# Tuning a minibinder against a TetR-family protein

The target, a TetR-family bacterial regulator from Occultella, or possibly one domain of it: MIDGAIEILATDPTASLSEVARRLGVGRTSLYRHFSDRPSLLARVKTEGARRIIAAHVAADLGAGTGLSALERLCEHLFELGPVLSLLFADNPLITDEALADPSVALAARATDVPEEPVPHTVLRGQADGSIDPGLDPAWVELFLWTTLSAGHLYATQVNSRRSGLEGVLQALDRTLRTPSP

The starting binder, 91 residues long: GRRRRFRRLFRIVFRKLKVILRRYPTADDLRKALKELQELYRELQKKADDSSSDDDDDDDDDDDTDELYLLLEIIEVIQEFLEVLIEFMER

A model of the two together, with the target as the first chain:
């Protein structure tokens, strides 16, 4: 049920609780049993989306392999989140710094081995291990990663191919971040 | 703070990219969009160079100059992505 609600709100963030029920193919009474009102549904969607983003960082195993390969795995796992990315990248995003600061989300994040600033931390590791261009600013690389991920997500929707979108993201990372060959 | 400023600038540039991708669905169209971004980049670069002028000694320019350099970096990232995308589409 929460997965379906995330998908619906990702494409129509203004959908009413009744519209969500209709599109899920459930009765209104059944939906209201799980979510008392629209704000309660949105709160659940926000925290669940934030938890899935944290889980993607965990699944990427950012300490394994080269720093570049770790960032590629991170993008793969984040891209698999699909509609959660739509909630993050929307003009009026549901997944915000406030959602990530929710006490339950923050507690779950602290229970992981994921660093406080996982992308810059992994970039520094990649620069040290030779996989990532040492001339790049780690903050710039983080900007590049999120921008590329969002653009790939949008492209995937336009061409109706998640595979093509992810391939674009991974090729952009490899081309831009890789230590230059002599 | 820094993360909030990043998100604001990111949204501005990403909205532009969304319009570009909707209006320019082919590789040839994306090349035209890339030229538009290159022109914007040059305009902003000139503004950044003027703002960071060697004669500047005030503290207030730091926020505007930092924001402008961040915007330039976002545009560079989008340009790089579009170049990769064009190559991918033409394979």
């Amino acid at each position: 049920m929460i997965d379906g609600a995330i998908e619906i709100l990702a494409t129509d963030p203004t959908a009413s609780l009744s519209e969500v029920a209709r599109r899920l193919g459930v009765g209104r009474t059944s939906l209201y049993r799980h979510f008392s009102d629209r704000p309660s549904l949105l709160a659940r969607v926000k925290t669940e989306g934030a938890r899935r983003i944290i889980a993607a960082h965990v699944a990427a195993d950012l300490g394994a392999g080269t720093g570049l390969s770790a960032l590629e795995r991170l993008c793969e796992h984040l891209f698999e989140l699909g509609p959660v990315l739509s909630l993050l990248f929307a003009d009026n995003p549901l997944i915000t710094d406030e959602a990530l600061a929710d006490p339950s989300v923050a507690l779950a994040a602290r229970a992981t081995d994921v660093p406080e600033e996982p992308v810059p931390h992994t970039v520094l590791r990649g620069q040290a291990d030779g996989s990532i261009d040492p001339g790049l600013d780690p903050a710039w690389v983080e900007l590049f990663l999120w921008t590329t991920l969002s653009a790939g997500h949008l492209y995937a929707t336009q061409v109706n191919s998640r595979r093509s979108g992810l391939e674009g993201v991974l090729q952009a990372l490899d081309r831009t971040l890789r230590t230059p060959s002599p | 703070g820094r993360r909030r400023r990043f998100r604001r600038l990111f949204r501005i540039v990403f909205r532009k990219l969304k319009v570009i991708l909707r209006r320019y669905p082919t590789a040839d169209d994306l090349r035209k969009a890339l030229k538009e971004l290159q022109e914007l980049y040059r305009e902003l670069q000139k503004k950044a160079d003027d703002s960071s002028s060697d004669d500047d000694d005030d503290d207030d320019d730091d926020d505007d100059t930092d924001e402008l350099y961040l915007l330039l970096e976002i545009i560079e990232v989008i340009q790089e992505f579009l170049e990769v995308l064009i190559e991918f589409m033409e394979r």

The site was mostly helical. Binder helix 1 ran past the target's Leu143, Thr147 and Leu154, with salt bridges to Asp91, Asp97 and Glu142. The following loop reached the target's Gln158, while helix 3 covered a surface from Trp140 to Arg175.

Nothing here was measured: all structures and binding effects are computational predictions. Every swap was made in the binder, on the running best.

## The helix faces and their polar edges

Predicted affinity after Arg7→Lys, Leu17→Met and Val77→Ala stood below that of the running best, the starting binder. Arg7 had paired with the target's Asp97, Leu17 had touched Ala151, and Val77 had rested against Trp140, Phe144 and Thr147. Alanine may have left a gap there, but the variant could not be placed reliably, and no swap could be singled out.

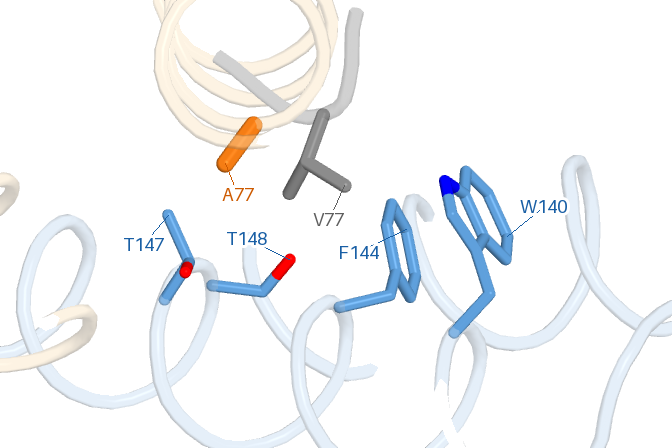
Val77→Ala overlaid on the earlier pose by target Trp140, Phe144, Thr147 and Thr148, with the old side chain gray, the new one orange and target residues blue. Dashes in these pictures mark polar contacts in a single prediction; only those that persist from model to model count as bonds in the text.

The Glu83→Asp design looked, in prediction, like neither a better nor a worse binder than the running best. Aspartate is one carbon shorter but carries the same charge, and it kept the salt bridge to the target's Arg175. The swap was not retained.

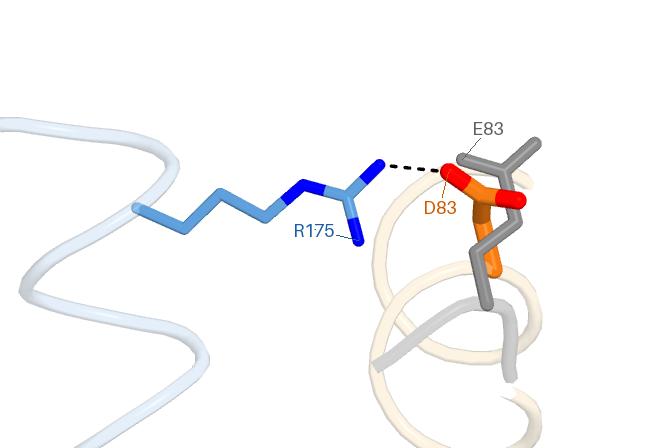
Glu83→Asp beside target Arg175.

With Leu21→Gln, Arg22→Tyr and Glu80→Gln in place, predicted binding fell. Leu21 had leaned on the target's Leu154, Arg22 had grazed Gln158, and Glu80 had met Phe144 and paired with Arg175. No trustworthy pose emerged. Making position 21 polar or removing the charge at 80 could each have contributed.

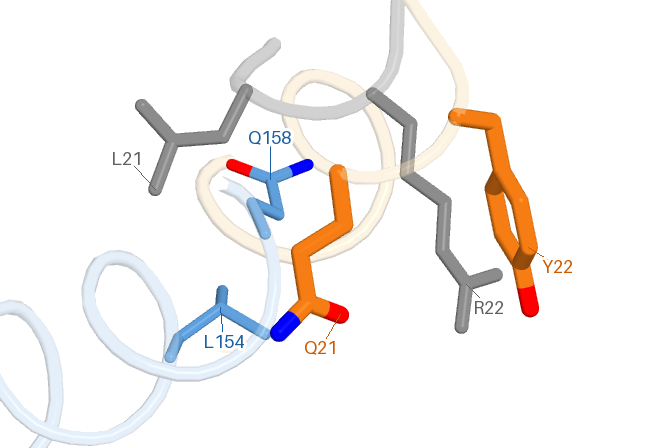
Leu21→Gln and Arg22→Tyr overlaid on the earlier pose near target Leu154 and Gln158.

With Arg91→Asp, the binder was predicted to hold the target less firmly. This terminal arginine had only brushed the target's Gln171, and the variant's placement was uncertain. The swap reversed a charge, but so faint a contact did not explain the loss.

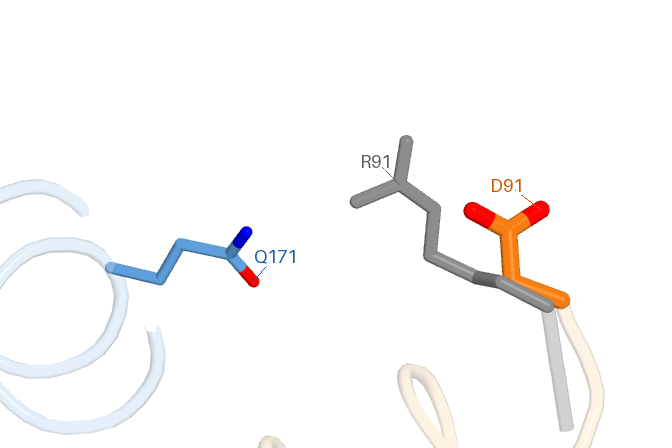
Arg91→Asp overlaid on the earlier pose near target Gln171.

## Side chains facing the target's Thr147 and Tyr155

Computed affinity after Phe10→Ile stood above that of the running best. Phenylalanine had contacted the target's Phe89 and Thr147; isoleucine kept Phe89 and met Trp146 instead. Binder Val77 also reached the target's Leu143, and binder Phe88 its Tyr155, although Lys18 lost its salt bridge to target Asp91. The smaller, branched side chain may have fitted more comfortably while staying hydrophobic. This design became the running best.

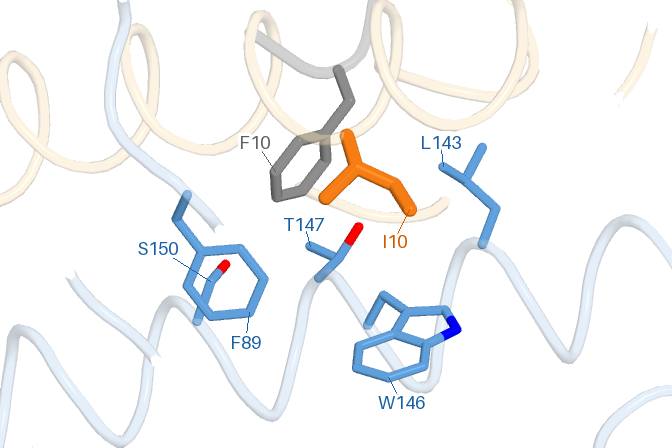
Phe10→Ile among target Phe89, Leu143, Trp146, Thr147 and Ser150.

The Val77→Ala design, with this swap now alone, looked like a far worse binder than the running best in the calculations. Valine had nestled among the target's Trp140, Leu143, Phe144 and Thr147, and without it the model found no convincing arrangement. Its two extra methyl groups probably filled space that alanine could not, which may also explain the earlier loss involving this swap.

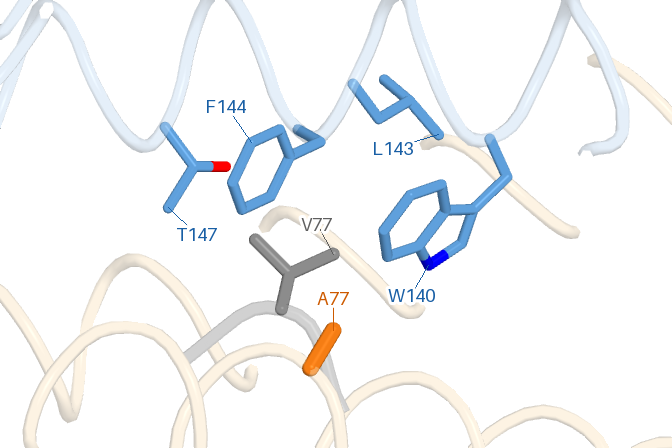
Val77→Ala among target Trp140, Leu143, Phe144 and Thr147.

With Leu17→Gln, Val84→Glu and Met89→Glu in place, predicted binding fell sharply. Leu17 had touched the target's Ala151, Val84 had lain against Gln171, Ala172 and Arg175, and Met89 had skimmed Tyr155. The new geometry was unresolved. Polar and charged groups are costly to shield from water, a plausible penalty at any of these positions.

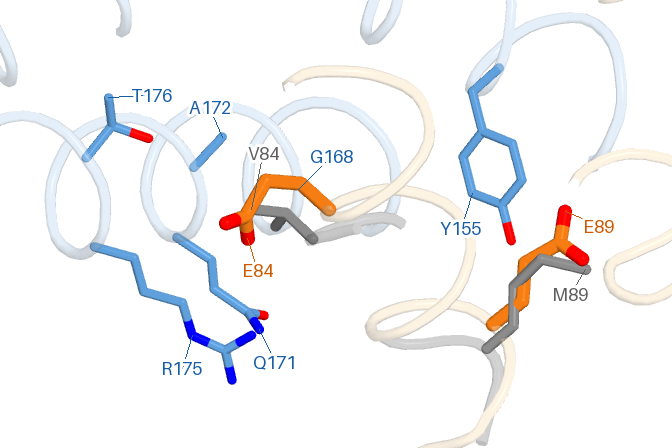
Val84→Glu and Met89→Glu with target Tyr155, Gly168, Gln171, Ala172, Arg175 and Thr176.

With Met89→His, the modelled binder held the target much less firmly. Methionine had made only light contact with the target's Tyr155, and the variant had no dependable pose. A flexible, nonpolar chain may suit this spot better than a polar ring, but the contact hardly accounted for so large a drop.

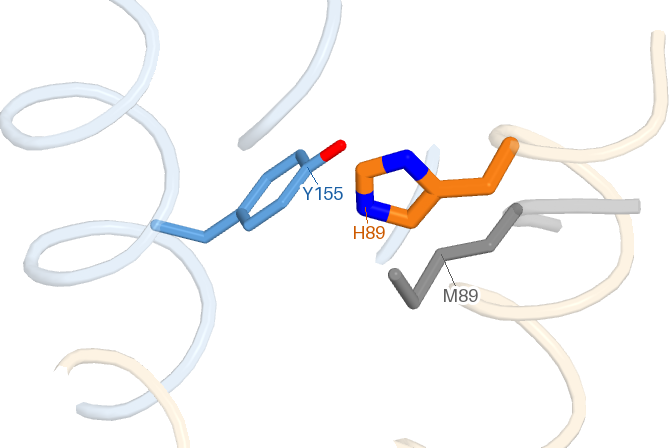
Met89→His beside target Tyr155.

## The flanks, from the target's Trp140 to Gln171

Predicted affinity after Leu17→Met, Lys18→Arg and Glu73→Met stood far above that of the running best. Position 17 traded the target's Ala151 for Thr147. Arg18 kept the contact with Leu154 and restored the salt bridge to Asp91. Glu73 had sat against the target's Trp140, close to the like charge of Asp137, whereas methionine lay against Ala139, Trp140 and Leu143.

Replacing a repelled acid with a hydrophobic chain plausibly helped, as did the restored ion pair, but their shares could not be separated. All three swaps were carried forward, even though binder Glu83 lost its salt bridge to target Arg175.

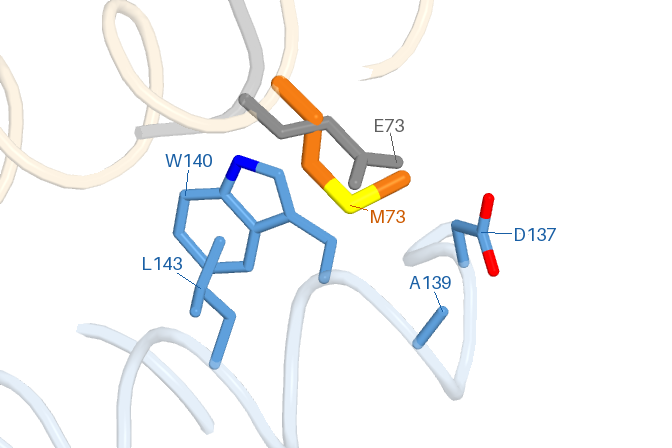
Glu73→Met near target Asp137, Ala139, Trp140 and Leu143.

The Leu21→Phe design looked like a better binder than the running best, by computation. Like leucine, phenylalanine touched the target's Ala151 and Leu154 and kept a backbone hydrogen bond to Gln158, but it also reached Tyr155. The broader nonpolar surface probably helped, despite binder Arg3 and Arg7 losing salt bridges to target Glu117. The swap was kept.

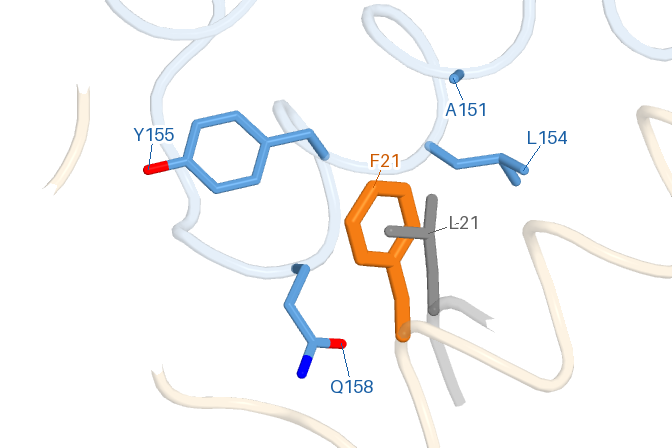
Leu21→Phe with target Ala151, Leu154, Tyr155 and Gln158.

With Pro25→Asn, Glu76→Ala and Ile78→Gly in place, predicted binding fell steeply. Pro25 had lain at the fringe of the target's Gln158, Glu76 had hydrogen-bonded to Trp140, and Ile78 had lacked any steady target contact. The variant could not be positioned with confidence. Besides the loss of that hydrogen bond, glycine may have weakened helix 3, and removing proline may have loosened the loop.

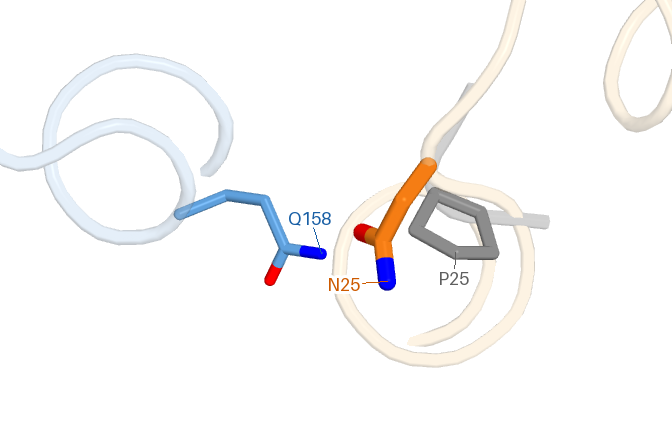
Pro25→Asn overlaid on the earlier pose near target Gln158.

With Leu9→Ala, Glu83→Lys and Phe88→Met, the binder was expected to hold the target more firmly. Leu9 and Glu83 had only grazed the target's Leu143 and Arg175, respectively, and their replacements made no lasting contact. Met88 kept phenylalanine's contacts with Glu167 and Gly168 while exchanging Ser164 for Gln171. Binder Arg2 also gained a salt bridge to target Glu142. Methionine's flexibility may have suited this surface, though no swap was isolated. All three entered the running best.

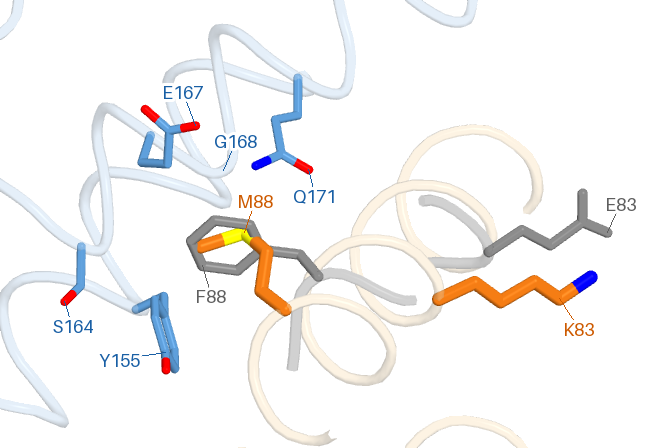
Phe88→Met and Glu83→Lys with target Tyr155, Ser164, Glu167, Gly168 and Gln171.

## The hollow around binder Phe81

Computed affinity after Arg23→Lys, Ile78→Pro and Phe81→Met stood far below that of the running best. Position 23 stayed marginal to the target's Gln158. Ile78 had by now settled against Thr147, which proline scarcely reached. Phe81 had spanned the target's Thr148, Ala151, Gly152, Gly168 and Val169, but methionine kept only Thr148 and Ala151. An underfilled hollow and a helix disturbed by proline were both plausible causes.

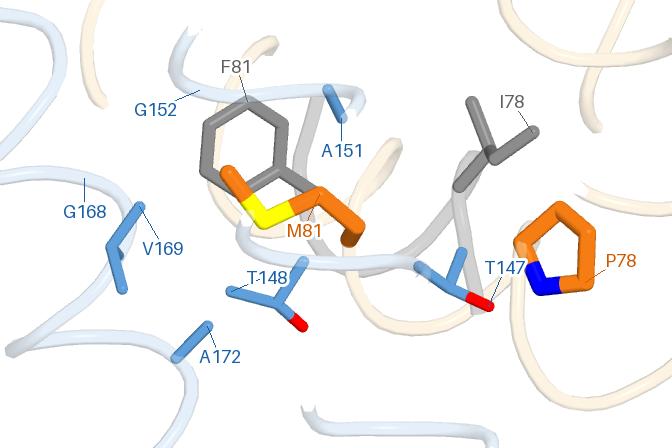
Phe81→Met and Ile78→Pro with target Thr147, Thr148, Ala151, Gly152, Gly168, Val169 and Ala172.

The Arg11→Trp, Ile74→Leu and Phe81→His design looked, as modelled, like a far worse binder than the running best. Arg11 had rested on the target's Asp91 and Pro93, and Ile74 on Leu143 and Thr147. No credible pose showed what replaced these contacts. Histidine's smaller, polar ring may have matched Phe81's hollow poorly, though the other swaps could also have hurt.

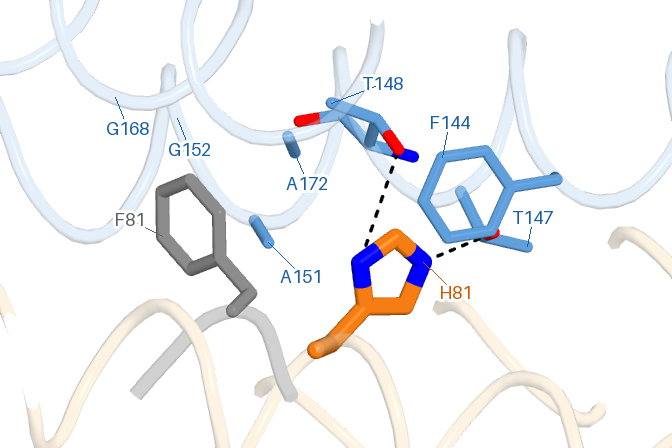
Phe81→His with target Phe144, Thr147, Thr148, Ala151, Gly152, Gly168 and Ala172.

With Phe81→Ile alone in place, predicted binding fell. The binder shifted, and isoleucine met the target's Phe144, Thr147 and Thr148, leaving Ala151, Gly152, Gly168 and Val169. Being hydrophobic was apparently not enough. Glycines have no side chain, so they leave room that a broad, flat ring probably fills best.

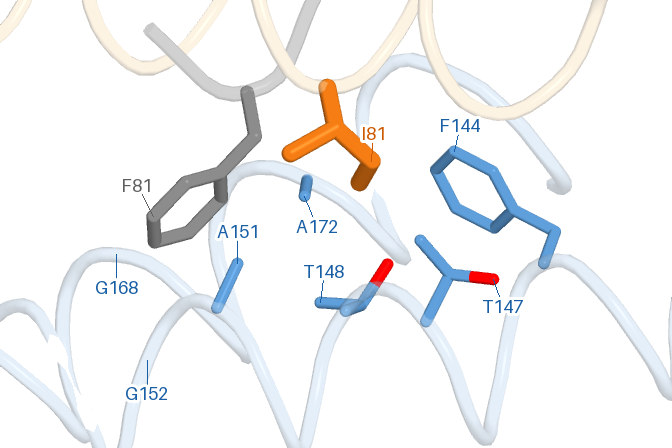
Phe81→Ile with target Phe144, Thr147, Thr148, Ala151, Gly152, Gly168 and Ala172.

## The assembled interface

The best design overall carried Leu9→Ala, Phe10→Ile, Leu17→Met, Lys18→Arg, Leu21→Phe, Glu73→Met, Glu83→Lys and Phe88→Met. It was predicted to bind far better than the start, with a confidently modelled interface.

Its sequence: GRRRRFRRAIRIVFRKMRVIFRRYPTADDLRKALKELQELYRELQKKADDSSSDDDDDDDDDDDTDELYLLLMIIEVIQEFLKVLIEMMER

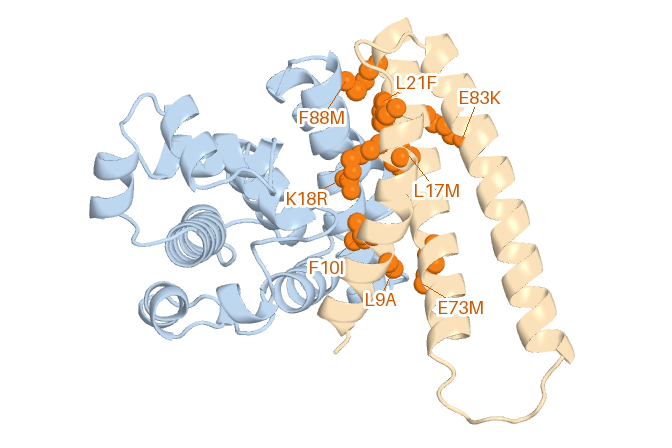
The whole final complex, with the target pale blue, the binder pale orange and side chains that differ from the start as orange spheres.

## What this target wants from a binder

The predictions favored a hydrophobic center with closely matched shapes. Single swaps gave the clearest evidence: the binder did better with valine than alanine at 77, against the target's Phe144 and Thr147, and with phenylalanine than isoleucine at 81, by Gly152 and Gly168. Isoleucine was preferred at 10, by the target's Trp146, and phenylalanine at 21 and methionine at 89, both by Tyr155. Binder Phe6, Phe14, Ile74, Val84 and Leu85 extended this surface but were never tested alone.

At the edges, the favored design paired binder Arg2, Arg3, Arg7, Arg15 and Arg18 with the target's acids, and Glu87 with Arg175, while its loop backbone bonded to Gln158. Arginine at 18 and methionine at 17, 73 and 88 were supported only in combination. Position 83 appeared tolerant.

The predictions argued against shrinking 77 or 81, putting histidine at 89 or ending the chain with aspartate. More tentatively, they disfavored polar side chains at nonpolar contacts, an acid near the target's Asp137, and glycine or proline within helix 3.